# Redesigning a nanobody against a bacterial acetyltransferase

The surface this nanobody covers is made of a helix, the short loop that follows it, and an adjoining strand. Leucine, isoleucine and valine side chains form a greasy patch across it, with lysines and acidic residues around the edge. It belongs to our target, the [ribosomal protein bS18]-alanine N-acetyltransferase of Desulfobacter sp. All the structures and outcomes here come from computation, and none is a measurement.

Target sequence: MSNDNARNYAVRHHSPAKSKDIIGYICYRVFSDKMHILKVAVALEWRGKGIASWLINACLKRTVKIGVGAAFLEVRCSSISAVKLYLKLGFDIVEKRKNYYLNPKEDASVMTRTLKEES

Starting nanobody: QVQLVESGGGLVQAGDSLRLSCAASGRIDNRYIMAWFRQAPGKEREFVAAIFLRADVTYYADSVRGRFTISKDNAKNTVNLRMNSLKSEDTAIYYCAAVRSRGNIDFDDENEYDYWGQGTQVTVSS

Folding the sequences together gives this model.
Amino acid sequence: MSNDNARNYAVRHHSPAKSKDIIGYICYRVFSDKMHILKVAVALEWRGKGIASWLINACLKRTVKIGVGAAFLEVRCSSISAVKLYLKLGFDIVEKRKNYYLNPKEDASVMTRTLKEES
Amino acid sequence: QVQLVESGGGLVQAGDSLRLSCAASGRIDNRYIMAWFRQAPGKEREFVAAIFLRADVTYYADSVRGRFTISKDNAKNTVNLRMNSLKSEDTAIYYCAAVRSRGNIDFDDENEYDYWGQGTQVTVSS
Repeated sequence: MSNDNARNYAVRHHSPAKSKDIIGYICYRVFSDKMHILKVAVALEWRGKGIASWLINACLKRTVKIGVGAAFLEVRCSSISAVKLYLKLGFDIVEKRKNYYLNPKEDASVMTRTLKEES
Repeated sequence: QVQLVESGGGLVQAGDSLRLSCAASGRIDNRYIMAWFRQAPGKEREFVAAIFLRADVTYYADSVRGRFTISKDNAKNTVNLRMNSLKSEDTAIYYCAAVRSRGNIDFDDENEYDYWGQGTQVTVSS
């Protein structure tokens, strides 16, 4: 799949001291009926406030409206806080991909969530 | 229905190894998460290790990481906990637990698990 389906969604902060600062972002692709979450990042000073959860939920809602039936991602097996976040958001661990990550070498947990359009 | 039976507990010396087994009966498919919890006298039950059977992905409490290994044996329908380099603080009743994954499971929270074994005592003397 090419990067022509890649999409980005960012949340920005406006304050008198730091207008235009990015608080967090999510990078994903949509192909066929699936959403592939590529990266979720939240600025250090904004972590622990539910921003990652909000970003993911917002993007899931948007992709359901265009007919997406499932979302999936890879995460380092050792990234327990990220894994717990995705589990809380309704993802399941369905596969392990050996040596998926490099520097350091590490297996990935492949996580999926079935998405249903609201009727 | 799922029934879980633990075995392999006993009295060992600090530094020894021990292997616990959890035999599952009934309808266990690969959508299950199986886990070990432990409870020392006078303490709350705490998470030890979990395995997602479908993906063969494992997680460990920090206190046991690197010393304990959870694994499955599909042929025997068992989940094992190999415990190396045992310490006196590992003394506890060890419980096997199981739940069928529904995609919203906090795997180290004992309240998520539907099925429990009776427990097996592990005692580590100095």

Residues are numbered sequentially along each chain, with no antibody numbering scheme. The binder starts out using two loops. CDR2 (around positions 52 to 59) lies mainly against the target's strand, from I93 to K96, while CDR3 (around 101 to 108) reaches the target's K84 and L87 on the helix, along with G90 and D92. Mutations are always in the binder, and each variant is compared with the parent sequence, meaning the best design so far.

1. Introduce G to A at position 103 and what you get is no real shift in predicted binding. This CDR3 glycine uses its backbone to hydrogen-bond with the target's G90 and D92, whereas alanine keeps no steady contact. Those bonds appear to be dispensable, and the parent sequence stays as it is.

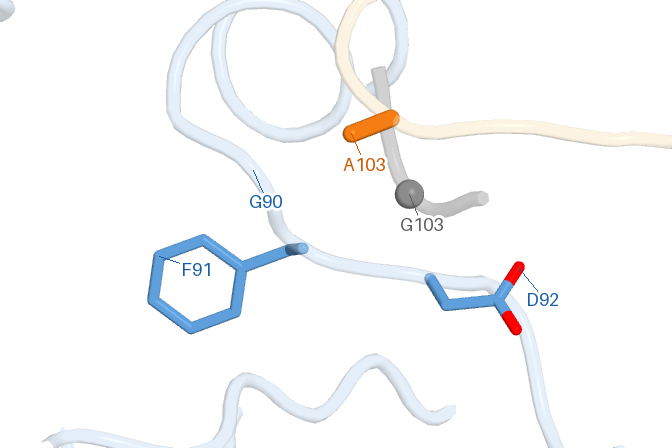
G to A at position 103 near the target's G90, F91 and D92, with the old side chain in gray, the new one in orange and target residues in blue. Only one of the repeated predictions is pictured each time, with dashes for its possible hydrogen bonds; the text goes by what most predictions agree on, which may be fewer bonds.

2. Against the target, the form with A to F at position 55, V to F at 57 and R to G at 102 is predicted to perform far worse than the parent. In CDR2, A55 lies against the target's I93, V94 and E95, and V57 against I93 and K96, while R102 in CDR3 only grazes D92. The variant has no reliable placement on the target. Two new rings may crowd the strand, but the mutations cannot be judged separately.

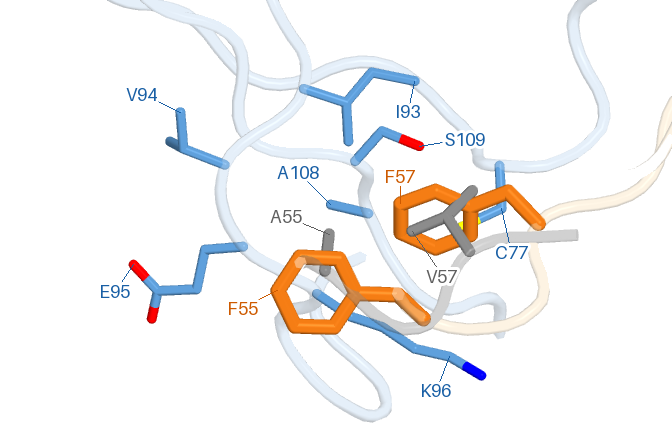
V to F at position 57 and A to F at 55, with the target's I93, V94, E95 and K96.

3. Next is V to D at position 57. Predicted verdict: a badly impaired binder. Valine offers a nonpolar surface to the target's I93 and K96, and with aspartate no convincing complex emerges. The likely problem is the cost of stripping water from a charged group beside I93, even with a lysine nearby.

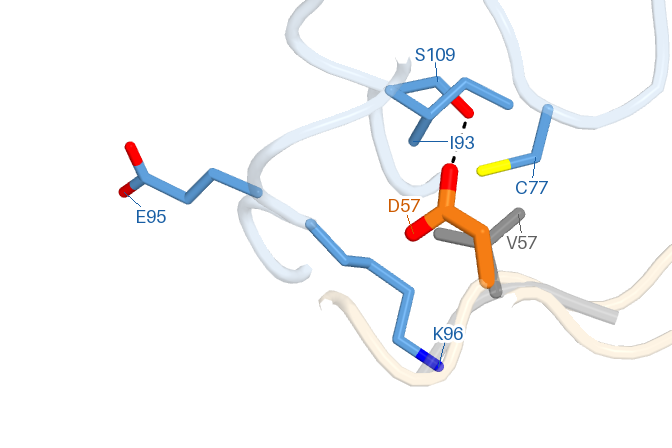
V to D at position 57, with the target's I93, E95 and K96.

4. Honestly, the mutant with Y to I at position 59 looks like an improvement in predicted binding. The CDR2 tyrosine touches the target's I80, V83 and I93 and hydrogen-bonds to its S109, while isoleucine keeps only the contact with I80. A compact hydrophobic side chain is a reasonable partner for I80, though the contacts alone do not explain the gain. This variant becomes the parent sequence.

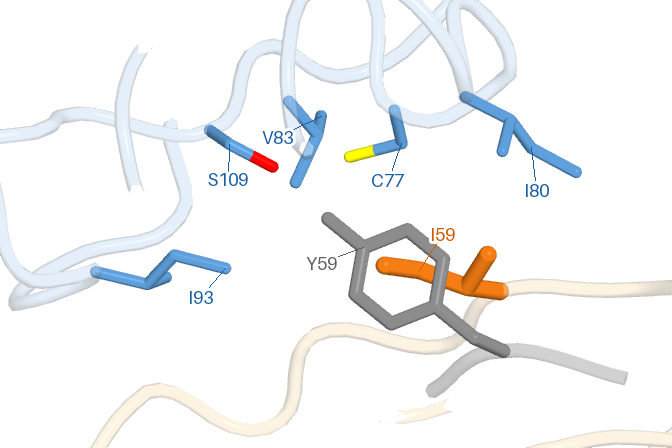
Y to I at position 59, with the target's I80, V83, I93 and S109.

5. The change is F to V at position 52, and the predicted hold on the target is much looser. This CDR2 ring spans the target's L87 and I93, bridging helix and strand. With valine, the binder finds no dependable position. In this parent, the shorter side chain may leave too much of the greasy patch uncovered.

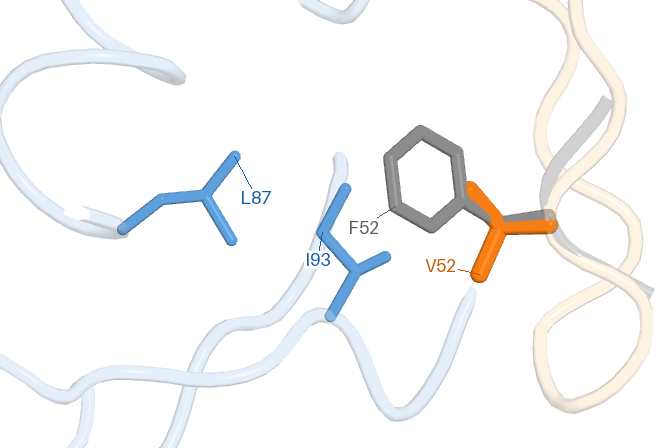
F to V at position 52, with the target's L87 and I93.

6. The binder bearing F to R at position 52, I to E at 105 and D to Q at 108 is expected to engage the target far less tightly than the parent does. F52 covers the target's L87 and I93, I105 brushes L87, and D108 forms a salt bridge with K84. The new arrangement is too uncertain to read. Putting charges beside the hydrophobic patch and neutralizing the lysine's partner could each contribute.

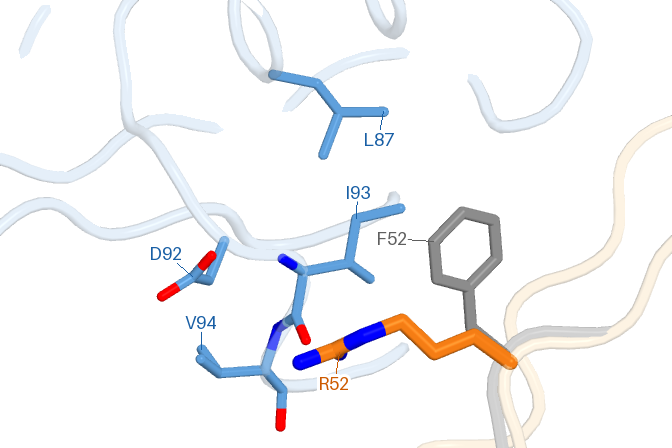
F to R at position 52, laid onto the earlier design's pose, with the target's L87, D92, I93 and V94.

7. Introduce A to L at position 55 with N to V at 104, and you get a steep decline in predicted binding. The small A55 sits close to the target's I93, V94 and E95, and N104 in CDR3 rests against K88. No trustworthy pose results. Leucine may be too bulky for its spot, or the branched valine may disturb CDR3.

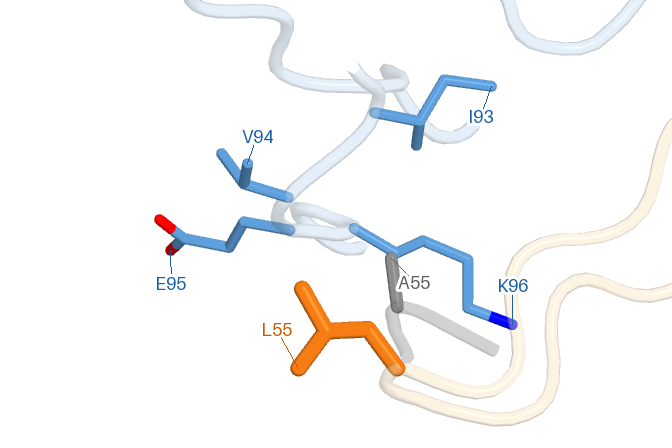
A to L at position 55, with the target's strand from I93 to K96.

8. The form with V to F at position 57, I to Y at 59 and D to L at 108 performs far worse than the parent in the prediction. In the parent, V57 meets the target's I93, K96 and S109, I59 meets I80, and D108 pairs with K84. The variant does not settle into a clear binding mode. It undoes an earlier gain, adds bulk alongside and removes a charge partner for K84, so the blame could lie in several places.

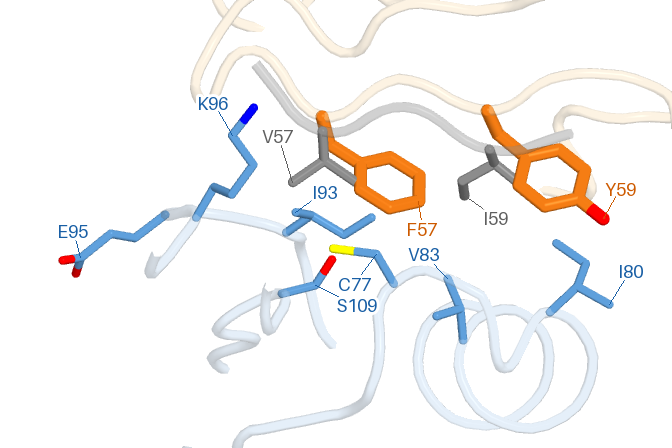
V to F at position 57 and I to Y at 59, with target residues including I80, V83, I93 and K96.

9. This entry combines F to L at position 52, D to S at 106 and F to Y at 107. Computed verdict: a severely impaired binder. F52 covers the target's L87 and I93, D106 makes a salt bridge with K84, and F107 in CDR3 lies along I80, K84 and L87. The variant's contacts cannot be resolved. Reduced coverage, a lost charge and a hydroxyl near nonpolar residues are all plausible costs.

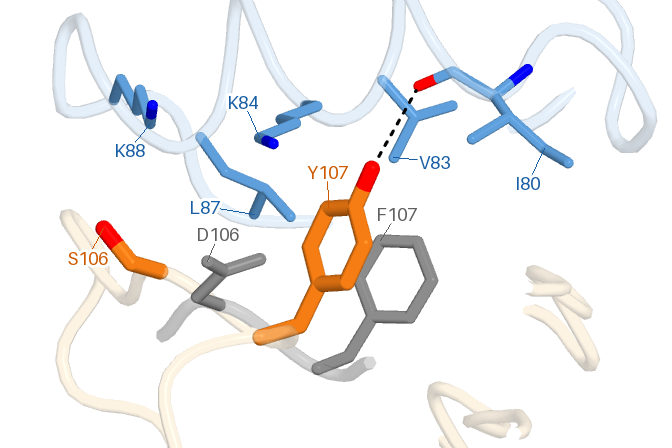
F to Y at position 107 and D to S at 106, with the target's I80, V83, K84, L87 and K88.

10. On its own, V to F at position 57 looks like a big step backward for predicted binding. Valine fits against the target's I93, K96 and S109, but with phenylalanine no credible pose appears. Since both are hydrophobic, the trouble is probably one of fit among this parent's other side chains.

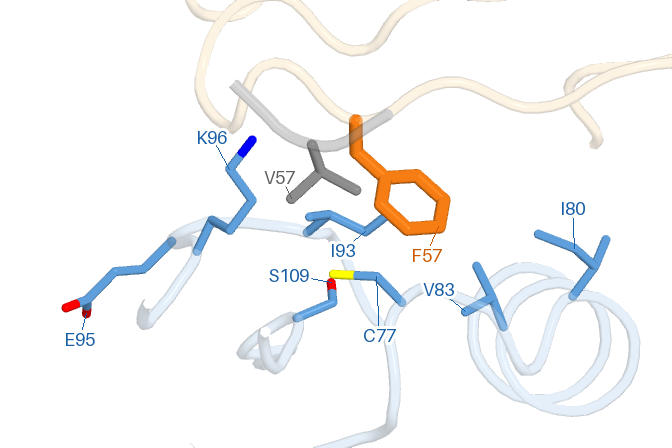
V to F at position 57, with target residues including I93, K96 and S109.

11. The changes are D to S at position 29 and F to L at 107, and the modelled hold on the target is tighter. Position 29, in CDR1, has no steady target contact before or after. At 107, the ring touches the target's I80, K84 and L87, whereas leucine touches only L87.

Elsewhere, the binder's S101 gains a hydrogen bond to the target's D92, and I105 gains a backbone-to-backbone one with L87. D106 gives up its salt bridge with K84 and meets K88, while A55 loses touch with I93 and V94. The smaller leucine may let CDR3 settle differently, though the effect of position 29 is not separated out. Both mutations enter the parent sequence.

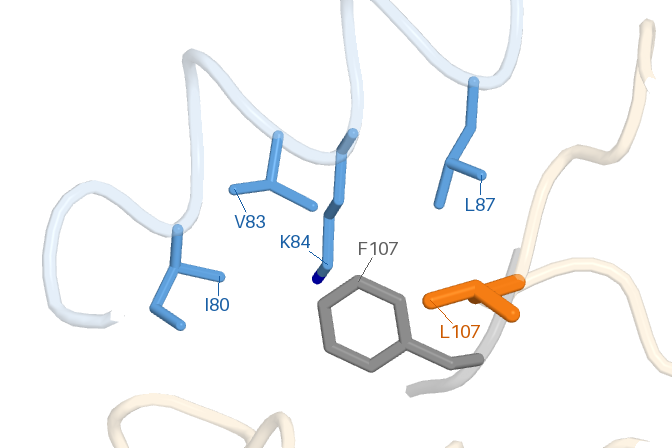
F to L at position 107, with the target's I80, V83, K84 and L87.

12. The binder bearing R to D at position 102, L to W at 107 and D to E at 108 is predicted to engage the target much less tightly than the parent. R102 skims the target's F91 and D92, L107 contacts L87, and D108 pairs with K84. The variant cannot be placed with confidence. An acid near D92 could be repelled, tryptophan could crowd the helix, and the longer glutamate could misalign the salt bridge.

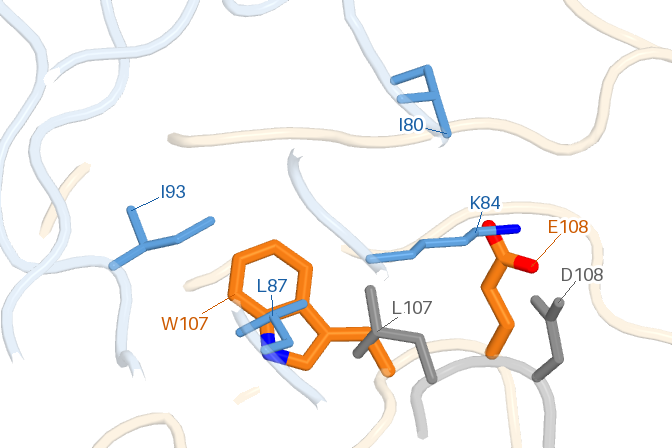
L to W at position 107 and D to E at 108, laid onto the earlier design's pose, with the target's I80, K84, L87 and I93.

13. Introduce R to S at position 54, I to G at 59 and S to G at 101, and predicted binding falls sharply. R54 in CDR2 has no steady contact in this parent, but I59 touches the target's I80 and S101 hydrogen-bonds to D92. No well-defined complex forms in the model. The glycines remove both contacting side chains and add flexibility, which together may account for the loss.

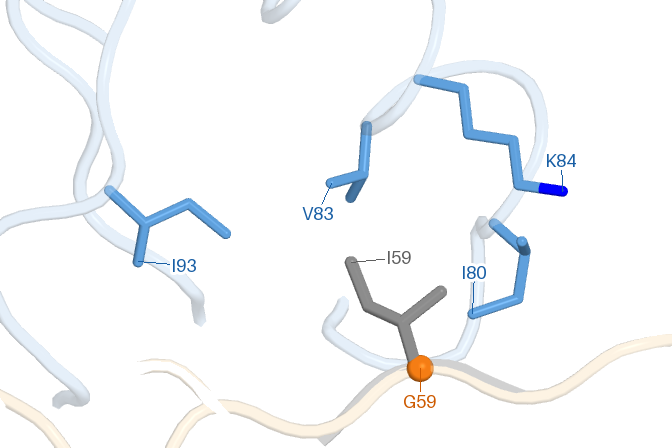
I to G at position 59, laid onto the earlier design's pose, with the target's I80, V83, K84 and I93.

14. In the updated parent, the form with V to F at position 57 is computed to perform far worse. Valine contacts the target's I93 and K96, while the ring reaches C77, I80, V83 and I93. The binder's R54 also picks up V94. However, I59 loses I80, and the backbone hydrogen bonds from D56 to the target's K96 and from I105 to L87 disappear. The ring seems to find a hydrophobic home at the expense of other contacts.

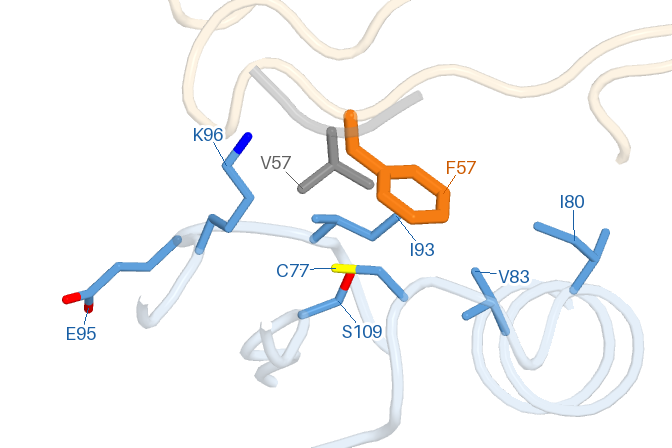
V to F at position 57, with target residues including C77, I80, V83 and I93.

15. Next come A to R at position 55 and D to S at 106. Predicted verdict: a greatly impaired binder. A55 now touches the target's E95, and D106 forms a salt bridge with K88. Arginine might seem a natural partner for E95, but the variant yields no reliable pose. Its bulk, the loss of the acid at 106, or both could be responsible.

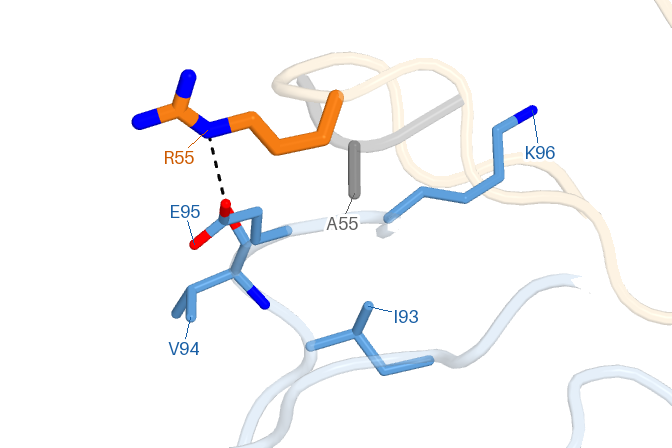
A to R at position 55, with the target's I93, V94, E95 and K96.

16. The mutant with F to V at position 52, V to F at 57 and D to S at 109 looks like an improvement in predicted binding. At 52, valine keeps the target's I93 and lets go of L87. At 57, phenylalanine keeps I93 and trades K96 for I80 and V83. The binder's position 109, in CDR3, has no steady contact in either form.

Nearby, the binder's R54 now rests against the target's V94 and hydrogen-bonds to its backbone, and D56 swaps its backbone hydrogen bond with K96 for a packing contact. I105 loses its backbone bond to L87, and D106 its packing against K88.

The two CDR2 mutations each fared badly alone, so shrinking 52 may make room for the ring at 57, which in turn replaces the missing bulk. That remains an inference, because 109 changes too and valine at 52 was tried alone only in an earlier parent. All three mutations are carried forward.

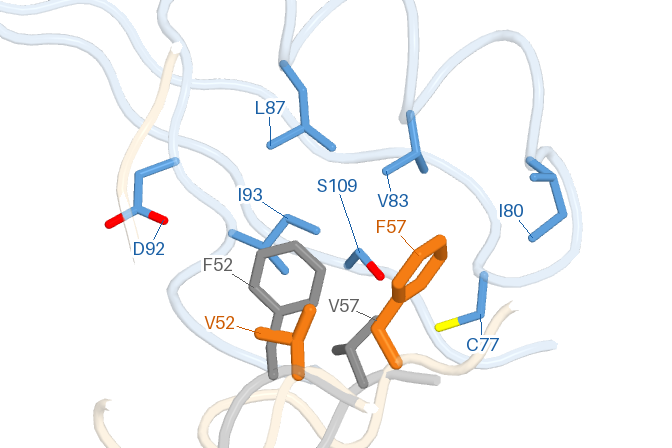
V to F at position 57 and F to V at 52, with target residues including I80, V83, L87 and I93.

17. The changes are R to S at position 54, R to G at 102 and N to D at 104, and the predicted hold is much looser. R54 engages the target's V94, and R102 lightly brushes L87 and D92. N104 hydrogen-bonds to the backbone of G90 and, through its own backbone, to L87. The variant has no dependable pose. Serine probably cannot match arginine's reach, and aspartate lacks asparagine's side-chain hydrogen-bond donor, though neither mutation is tested alone.

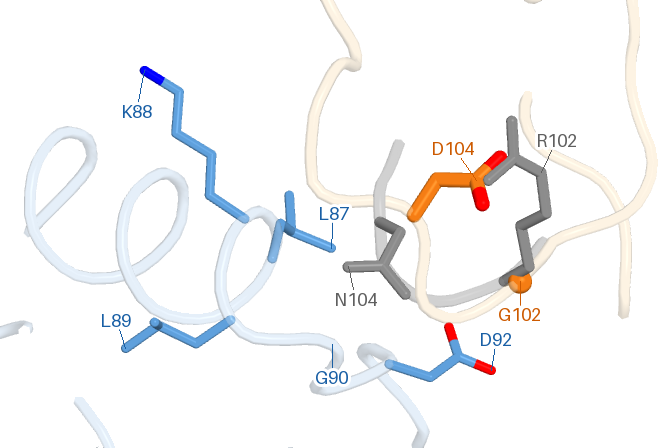
N to D at position 104 and R to G at 102, laid onto the earlier design's pose, with the target's L87, K88, G90 and D92.

The best design overall is variant 16, which is predicted to bind far better than the starting nanobody, with moderate confidence in its modelled interface. It carries D to S at position 29, F to V at 52, V to F at 57, Y to I at 59, F to L at 107 and D to S at 109.

Final nanobody: QVQLVESGGGLVQAGDSLRLSCAASGRISNRYIMAWFRQAPGKEREFVAAIVLRADFTIYADSVRGRFTISKDNAKNTVNLRMNSLKSEDTAIYYCAAVRSRGNIDLDSENEYDYWGQGTQVTVSS

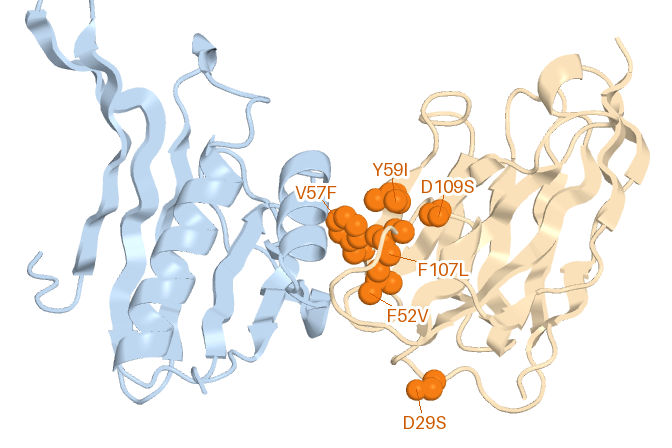
The whole final complex, with the target in pale blue, the binder in pale orange and side chains that differ from the start as orange spheres.

So what does this target want from a binder? The predictions favor a fitted hydrophobic center over the target's I80, V83, L87 and I93. The binder supplies it with valine at 52 paired with phenylalanine at 57, and with medium-sized aliphatic side chains at 59 and 107. Position 55, beside the target's E95, seems best kept small, although larger residues were tried only alongside other mutations.

Around that center, the favored design offers polar partners. Its D56 and D108 form salt bridges with the target's K96 and K84, and S101 hydrogen-bonds to D92. R54 and N104 bond to exposed target backbone, at V94 and at L87 and G90 respectively.

The predictions argue against an acid at 57, and against shrinking 52 or enlarging 57 in isolation. Less directly, they discourage charge at 52, extra bulk at 55 or 107, and removing the polar partners at the rim. Above all, they favor choosing neighboring side-chain sizes together so that the patch is covered without crowding.